The starting design here is an 80-residue minibinder, a small helical protein set against an SCP2 domain-containing protein from the bacterium Acidimicrobiia. Every pose and every binding effect below comes from computation; nothing has been measured in a lab, so whether any of these designs really binds is unknown.

Target sequence: MVEQARYLSDEWFGLNLRAASGWPEQPGVDCSVNYEVAGAPDGKVRYHAVIRDGRLVEMAAGKLADADVSIIYKYADARAEISAGQHPDLAYMSGQMKLEGDYARWVFGLRPLLDSAEYDAFRSTLAESTEF

Starting binder sequence: DELDEYLERAKENLRRFLEYAKEHASPETVRVFEELVDEVMEAIEDEDEDEEEEEAAEYSVKKLLEIRRLIIKHVMEAAQ

Predicted starting complex, target first:
Amino acid sequence: MVEQARYLSDEWFGLNLRAASGWPEQPGVDCSVNYEVAGAPDGKVRYHAVIRDGRLVEMAAGKLADADVSIIYKYADARAEISAGQHPDLAYMSGQMKLEGDYARWVFGLRPLLDSAEYDAFRSTLAESTEF
Amino acid sequence: DELDEYLERAKENLRRFLEYAKEHASPETVRVFEELVDEVMEAIEDEDEDEEEEEAAEYSVKKLLEIRRLIIKHVMEAAQ
């Protein structure tokens, strides 16, 4: 049973890492990401994630100097997506998720991960365990 | 407004997918996708002139998502 964690807190980054801990190794499924969430209650939040060989190997506050992509959300959109366990493809196609940089790495390079049952389960865990 | 901003970004993202598909999918497949995307883009613009903008935008995004999934599927299969 995964403990509750406040959205965008350090505890929530830890929740992401634990929820993703069982992802299978998938060689070459790599992407580093700088996230920005605008308009959160305490202002703009920046964090980053690193996926290497299909696994989430890093997630923490702050910005990587040389990430493959940048992903930008408005807080309301990001909160709704997490709360509902919605797939980020919907946010990307709707324009709610702004994707800059090496977008083909996110869209195509991560596809084995993004279409996996393990990623579906990950999203469900976050929906159940994130406090807003 | 926010809906217009989202729709313009969604259209740009789909065009990016078509450009990528031209490098990886057969020309015949790309032509089919280009025609479908053009029809959806035109439908989005026409629906924005209608009164129920939010519902029309949601419908158009769902159609864009379907086309995106089809493009991704064919590109990934061609790369195999």

The binder sits with helix 1 and helix 3 against the target, while helix 2 makes no listed contact. The surface they cover is mostly helical: one stretch runs from the target's D89 to S94, with G95 just after it, and another from Y103 to R111 and a little beyond. On the binder's helix 1, F17 lies on the target's Y92, M93 and V107, and Y20 on A104 and F108. On helix 3, L65 and R68 meet D89 and M93, with R68 also forming a salt bridge to D89, while I72, V75 and M76 gather around F108. At the start of helix 1, E2 and E5 form salt bridges with the target's K74. So the patch is greasy in the middle with charges around it, and each round below swaps one or two binder residues in the best design so far.

The first round is K62H/V75I, both on helix 3, and predicted binding is stronger, so both swaps are carried forward. K62 has no steady partner on the target, whereas H62 rests on L90. Position 75 touches F108 before and after; isoleucine is slightly larger than valine, which may give that ring a fuller greasy neighbor. The pose also shifts: E2 and E5 lose their salt bridges to K74 and Y6 its hydrogen bond to D77, while Y6 now meets S94, and F17 and Y20 reach Y103. With two swaps and a moved pose, the gain can't be assigned to either one.

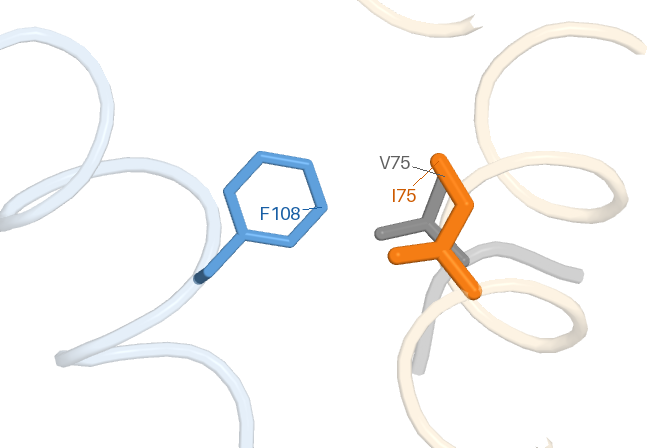
Close-up of V75I beside the target's F108, with the old side chain in gray, the new one in orange and the target in blue. The close-ups each come from a single predicted structure, whose polar contacts are dashed; a bond that most other predictions lack is treated as absent in the text.

Next comes Y20E on helix 1, a single swap. It is superior by the score and becomes the best design so far. Y20 lies against the target's Y103 and F108; E20 keeps the Y103 contact and gives up F108. That is a smaller contact and the loss of an aromatic ring next to another one, so the contacts alone don't explain why glutamate is preferred.

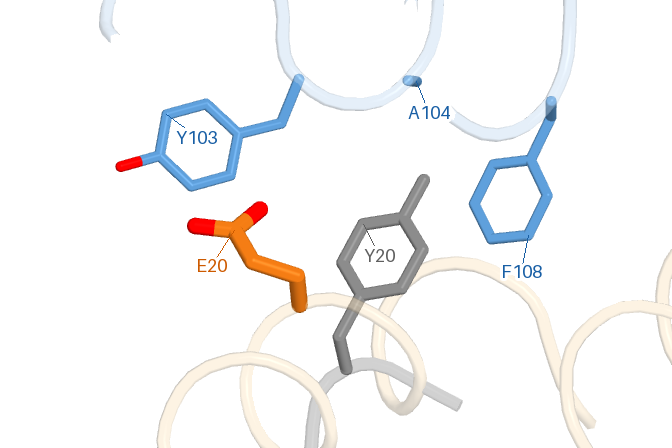
Close-up of Y20E, with the target's Y103, A104 and F108 drawn.

Now R9D/R69N, one swap on each contacting helix. Predicted binding is weaker, and the design keeps R9 and R69. R9 lies over the target's S94 and G95, and D9 makes only slight contact around M93 and S94. R69, since the earlier shift in pose, forms a salt bridge with D89, and N69 hardly reaches that residue. Asparagine carries no charge and is much shorter than arginine, so losing the link to D89 is a likely part of the cost, though R9D may share the blame.

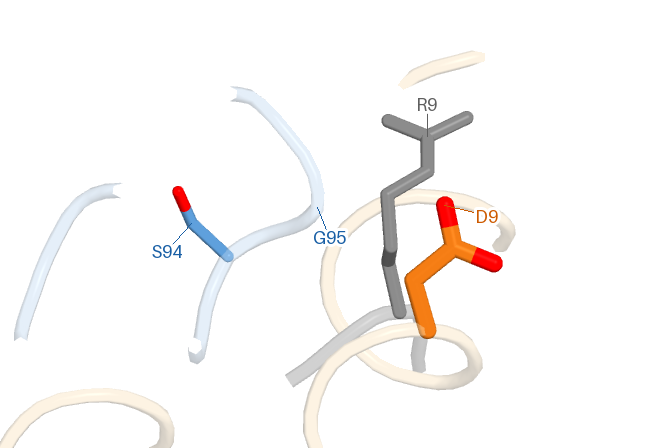
Close-up of R9D, with the target's S94 and G95 drawn.

I72A, on helix 3, is tried alone. It is far inferior by the score, and I72 stays. Isoleucine here fills the space between V107, F108 and R111 on the target. With alanine, the model no longer settles on a pose it trusts, so there are no new contacts to read. The likely reason is size: alanine has too little side chain to cover that greasy surface.

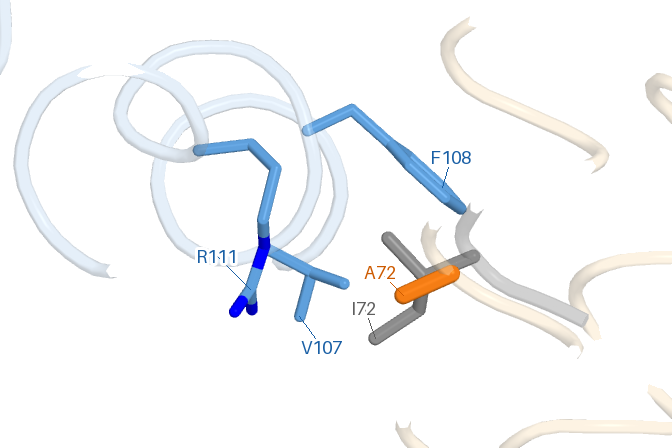
Close-up of I72A, the variant laid onto the earlier design's pose, with the target's V107, F108 and R111 drawn.

The following round pairs A10I on helix 1 with L65I on helix 3. Predicted binding is much weaker, and neither swap is kept. A10 only grazes the target's M93, while L65 is well packed against D89, L90 and M93. The variant has no reliable predicted pose. L65I keeps the greasy character and the atom count but changes the shape, and A10I adds bulk where there was little, so a poorer fit is a fair inference; which swap does the harm is not settled.

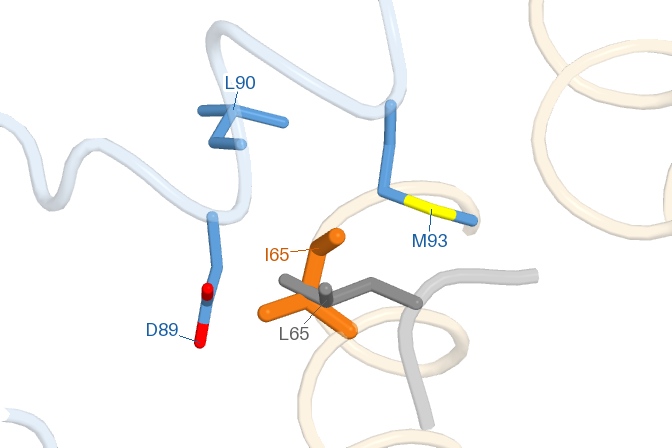
Close-up of L65I, with the target's D89, L90 and M93 drawn.

R9S/M76F takes away a long charged side chain on helix 1 and puts a ring in place of a flexible one on helix 3. The result is far inferior by the score, and the best design so far is unchanged. R9 covers S94 and G95, and M76 lies on the target's F108 and R111. The new side chains can't be placed with confidence. Phenylalanine is stiffer than methionine and may not adapt to the same space, but serine's short reach could matter as well.

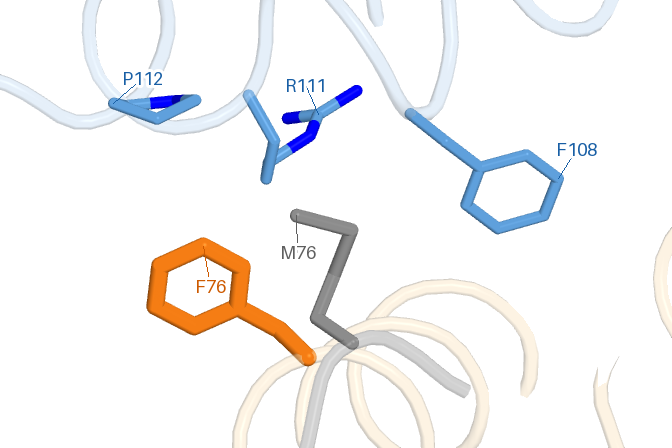
Close-up of M76F, with the target's F108, R111 and P112 drawn.

In N13K/R69Q, a polar residue on helix 1 gains a charge and an arginine on helix 3 loses one. Predicted binding is stronger, and both swaps join the design. N13 hydrogen-bonds to the backbone of the target's Y92 and M93; K13 loses that bond but still lies across both residues. Q69 replaces the salt bridge to D89 with a hydrogen bond. Glutamine is longer than asparagine, which may be why it keeps hold of D89 where N69 did not. The two swaps were never separated, so the gain belongs to the pair.

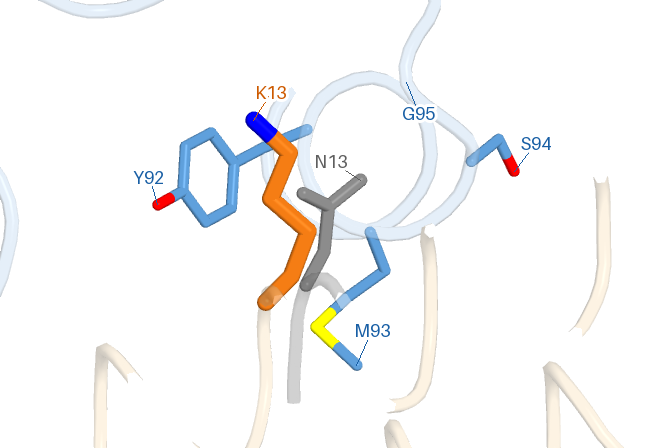
Close-up of N13K, with the target's Y92, M93, S94 and G95 drawn.

A10M/R68W makes both positions larger and greasier. Predicted binding is much weaker, so A10 and R68 remain. On paper the contacts look generous: M10 now lies on M93, and W68 spreads over the target's D89, Y92, M93 and V107. But R68's salt bridge to D89 is gone, since tryptophan has no charge, and E20, H24 and H62 lose their contacts with Y103, F108 and L90. The likely lesson is that more touching surface doesn't make up for a lost charge pair and disturbed neighbors, though the two swaps can't be told apart here.

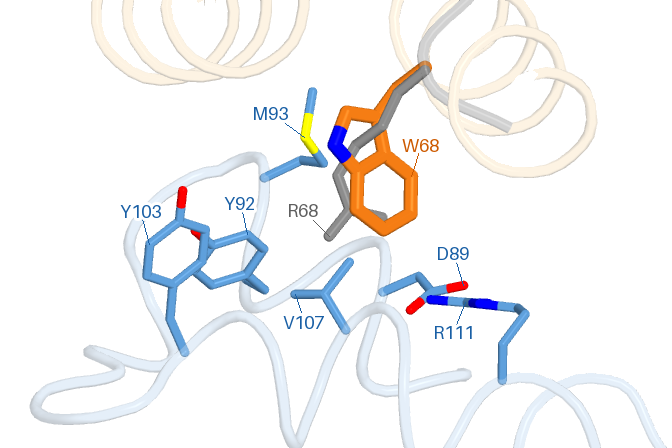
Close-up of R68W, with the target's D89, Y92, M93, Y103, V107 and R111 drawn.

I72L returns to the position tested with alanine. Predicted binding is essentially unchanged, and the design keeps isoleucine. I72 lies on V107 and R111; L72 covers those and F108 too. Nearby, E20 gains F108 and V61 gains M93, while M76 trades F108 for P112. Leucine and isoleucine are equally large and greasy, which fits a tie and fits the collapse with the much smaller alanine.

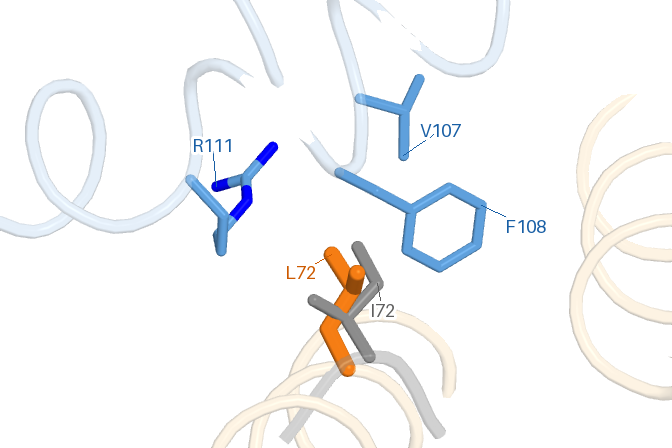
Close-up of I72L, with the target's V107, F108 and R111 drawn.

L64Q/R68V, both on helix 3, comes out far inferior by the score and is dropped. L64 has only a slight contact with the target's M93, whereas R68 holds the salt bridge to D89 and lies on M93, despite sitting near the like-charged R111. No trustworthy pose comes back for the variant. Valine is short and uncharged, so it can't replace the pairing with D89, and that is the likelier source of trouble, but L64Q is not cleared.

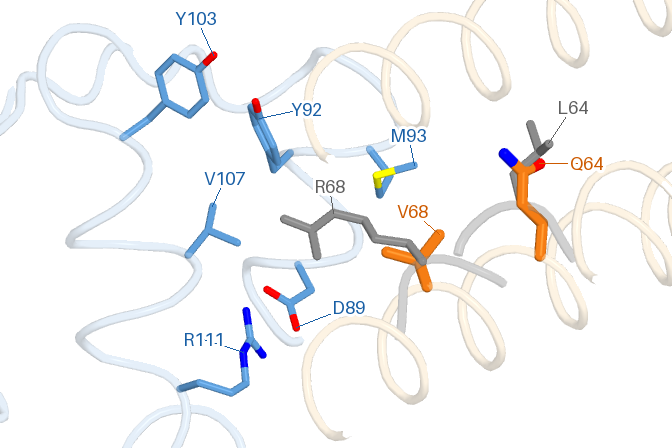
Close-up of R68V and L64Q, with the target's D89, Y92, M93, Y103, V107 and R111 drawn.

E20Y/V30A puts the original tyrosine back on helix 1 and trims a valine on helix 2. Predicted binding is weaker, and E20 and V30 stay. Y20 now touches F108 instead of Y103, while F17 loses V107 and H24 loses F108. Position 30 has no steady contact with the target in either version, so any effect from V30A would have to be indirect. This pair alone can't say how much each swap costs.

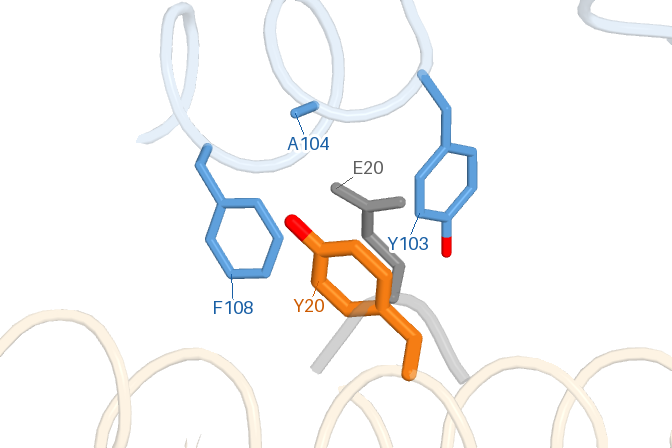
Close-up of E20Y, with the target's Y103, A104 and F108 drawn.

R16K/L18K places two lysines on helix 1. It is inferior by the score, and the best design so far stands. R16 lies against the target's Y103, and K16 does too; L18 has no steady target contact, and neither does K18. Since the contact list barely changes, it doesn't explain the drop. One possibility is that arginine's broad, flat end covers the tyrosine ring better than lysine's slimmer one, but the new charge at position 18 could be the cause instead.

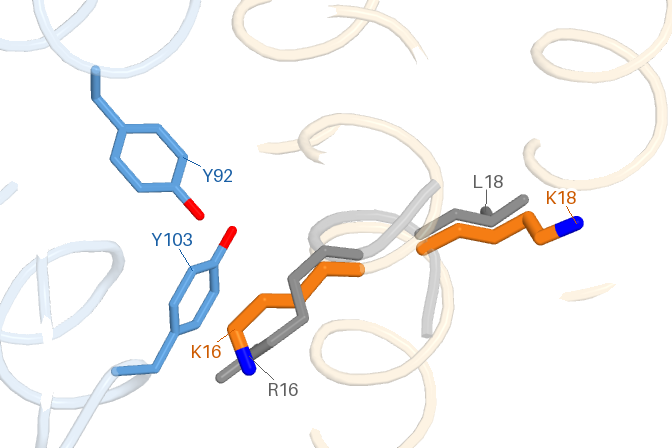
Close-up of R16K and L18K, with the target's Y92 and Y103 drawn.

F17M/E20M puts methionine at two contacting positions on helix 1. Predicted binding is much weaker, and neither is kept. F17 lies on V107 and F108, and E20 on Y103. The variant gives no pose worth reading for contacts. Methionine is greasy but has no ring, so it may be a poor stand-in for F17 beside F108; E20M also removes a charge, and the round can't divide the loss between them.

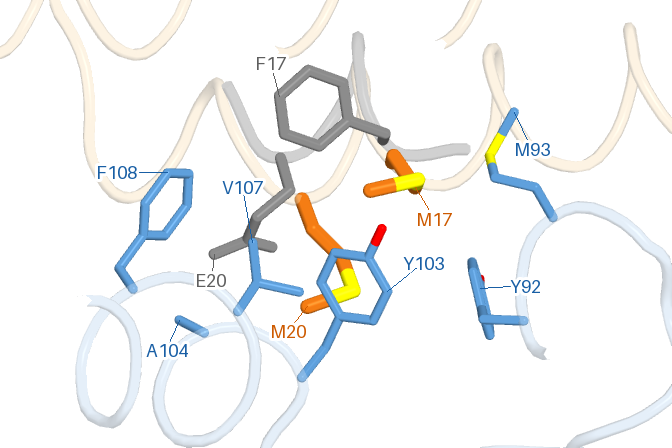
Close-up of F17M and E20M, the variant laid onto the earlier design's pose, with the target's Y92, M93, Y103, A104, V107 and F108 drawn.

E20Y now appears by itself. Predicted binding is weaker, so glutamate holds its place. Y20 touches both Y103 and F108, and R9 gains a hydrogen bond to the backbone of S94, yet F17 again loses V107 and H24 again loses F108. The tyrosine's extra contact seems to come at its neighbors' expense. This isolates the swap: tyrosine is the poorer choice here even without V30A.

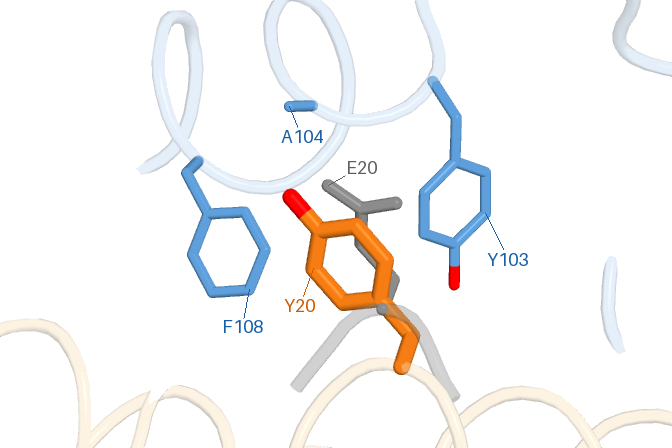
Close-up of E20Y as a single swap, with the target's Y103, A104 and F108 drawn.

R16D/R68W reverses one charge on helix 1 and removes another on helix 3. It is far inferior by the score, and both arginines stay. D16 loses the contact with Y103. W68 again lies broadly over D89, Y92, M93 and V107 without the salt bridge to D89, and A10 gains a backbone-to-backbone hydrogen bond with M93. Losing positive charge next to D89 is a plausible cause, as in the other R68W round, but R16D also gives up a contact.

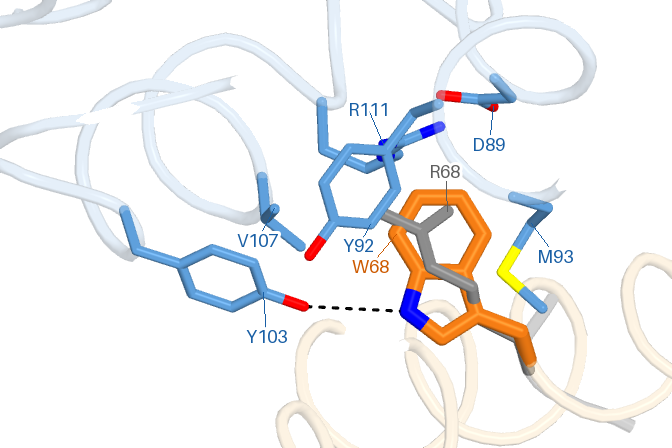
Close-up of R68W, with the target's D89, Y92, M93, Y103, V107 and R111 drawn.

L65K/I75V gives helix 3 a new charge and returns position 75 to its original valine. Predicted binding is much weaker, and L65 and I75 remain. L65 packs on D89, L90 and M93, and I75 on F108; the variant's pose is too uncertain to show what replaces those contacts. The starting design carried V75 and still had a readable pose, so L65K is the stronger suspect: lysine's charged end is a poor match for greasy L90 and M93, even with D89 close by.

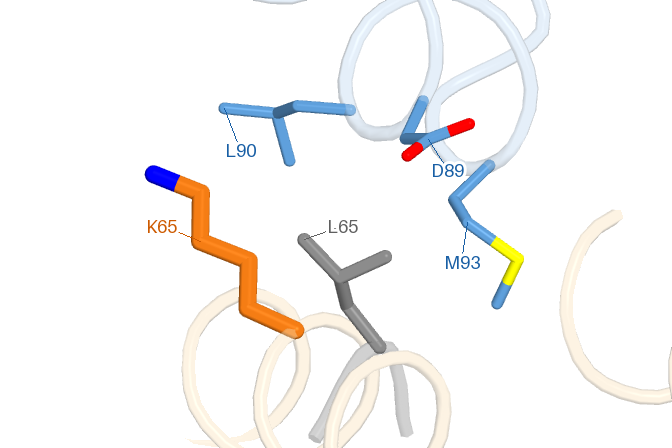
Close-up of L65K, the variant laid onto the earlier design's pose, with the target's D89, L90 and M93 drawn.

The overall best is therefore the starting design plus N13K, Y20E, K62H, R69Q and V75I, with predicted binding far stronger than at the start.

Best binder sequence: DELDEYLERAKEKLRRFLEEAKEHASPETVRVFEELVDEVMEAIEDEDEDEEEEEAAEYSVHKLLEIRQLIIKHIMEAAQ

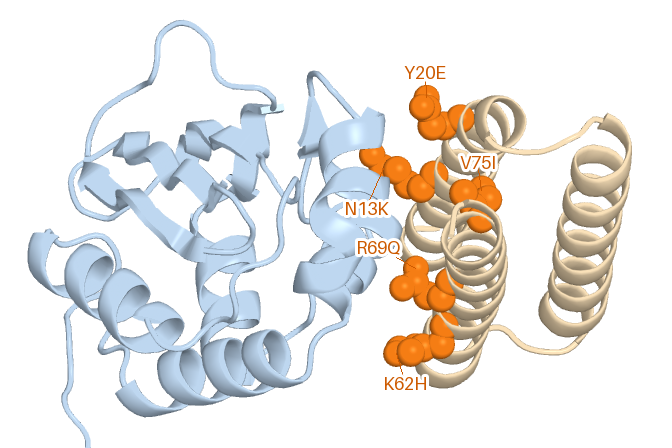
The whole final complex, target in pale blue and binder in pale orange, with the side chains that differ from the start shown as orange spheres.

What does this target want from a binder? The predictions favor a greasy center on helix 3. Position 72 needs a mid-sized greasy side chain: isoleucine and leucine tie, and alanine alone fails badly. Leucine at 65 looks important against L90 and M93, since isoleucine and lysine both came with large losses, though always alongside another swap. M76 and F17 are best left as they are, with the same caution, and isoleucine at 75 suits F108.

Around that center, the predictions favor polar side chains matched to their partners. Keep arginine at 68 for D89: tryptophan and valine both went with large losses, again only in pairs. At 69, glutamine reaches D89, while asparagine, tested together with R9D, did not. Arginine at 16 suits Y103 better than lysine or aspartate appear to, and R9 is worth keeping over S94 and G95. Lysine at 13 and histidine at 62 sit in the best design, but neither was tested alone. Glutamate at 20 has the clearest support, since tyrosine is worse in both directions of the swap.

What to avoid is adding bulk just to gain contact. W68 and Y20 both touch more of the target, and both go with weaker predicted binding as nearby residues lose their hold. Position 10 points the same way: the small alanine stays, and the larger side chains tried there appeared only in failing pairs.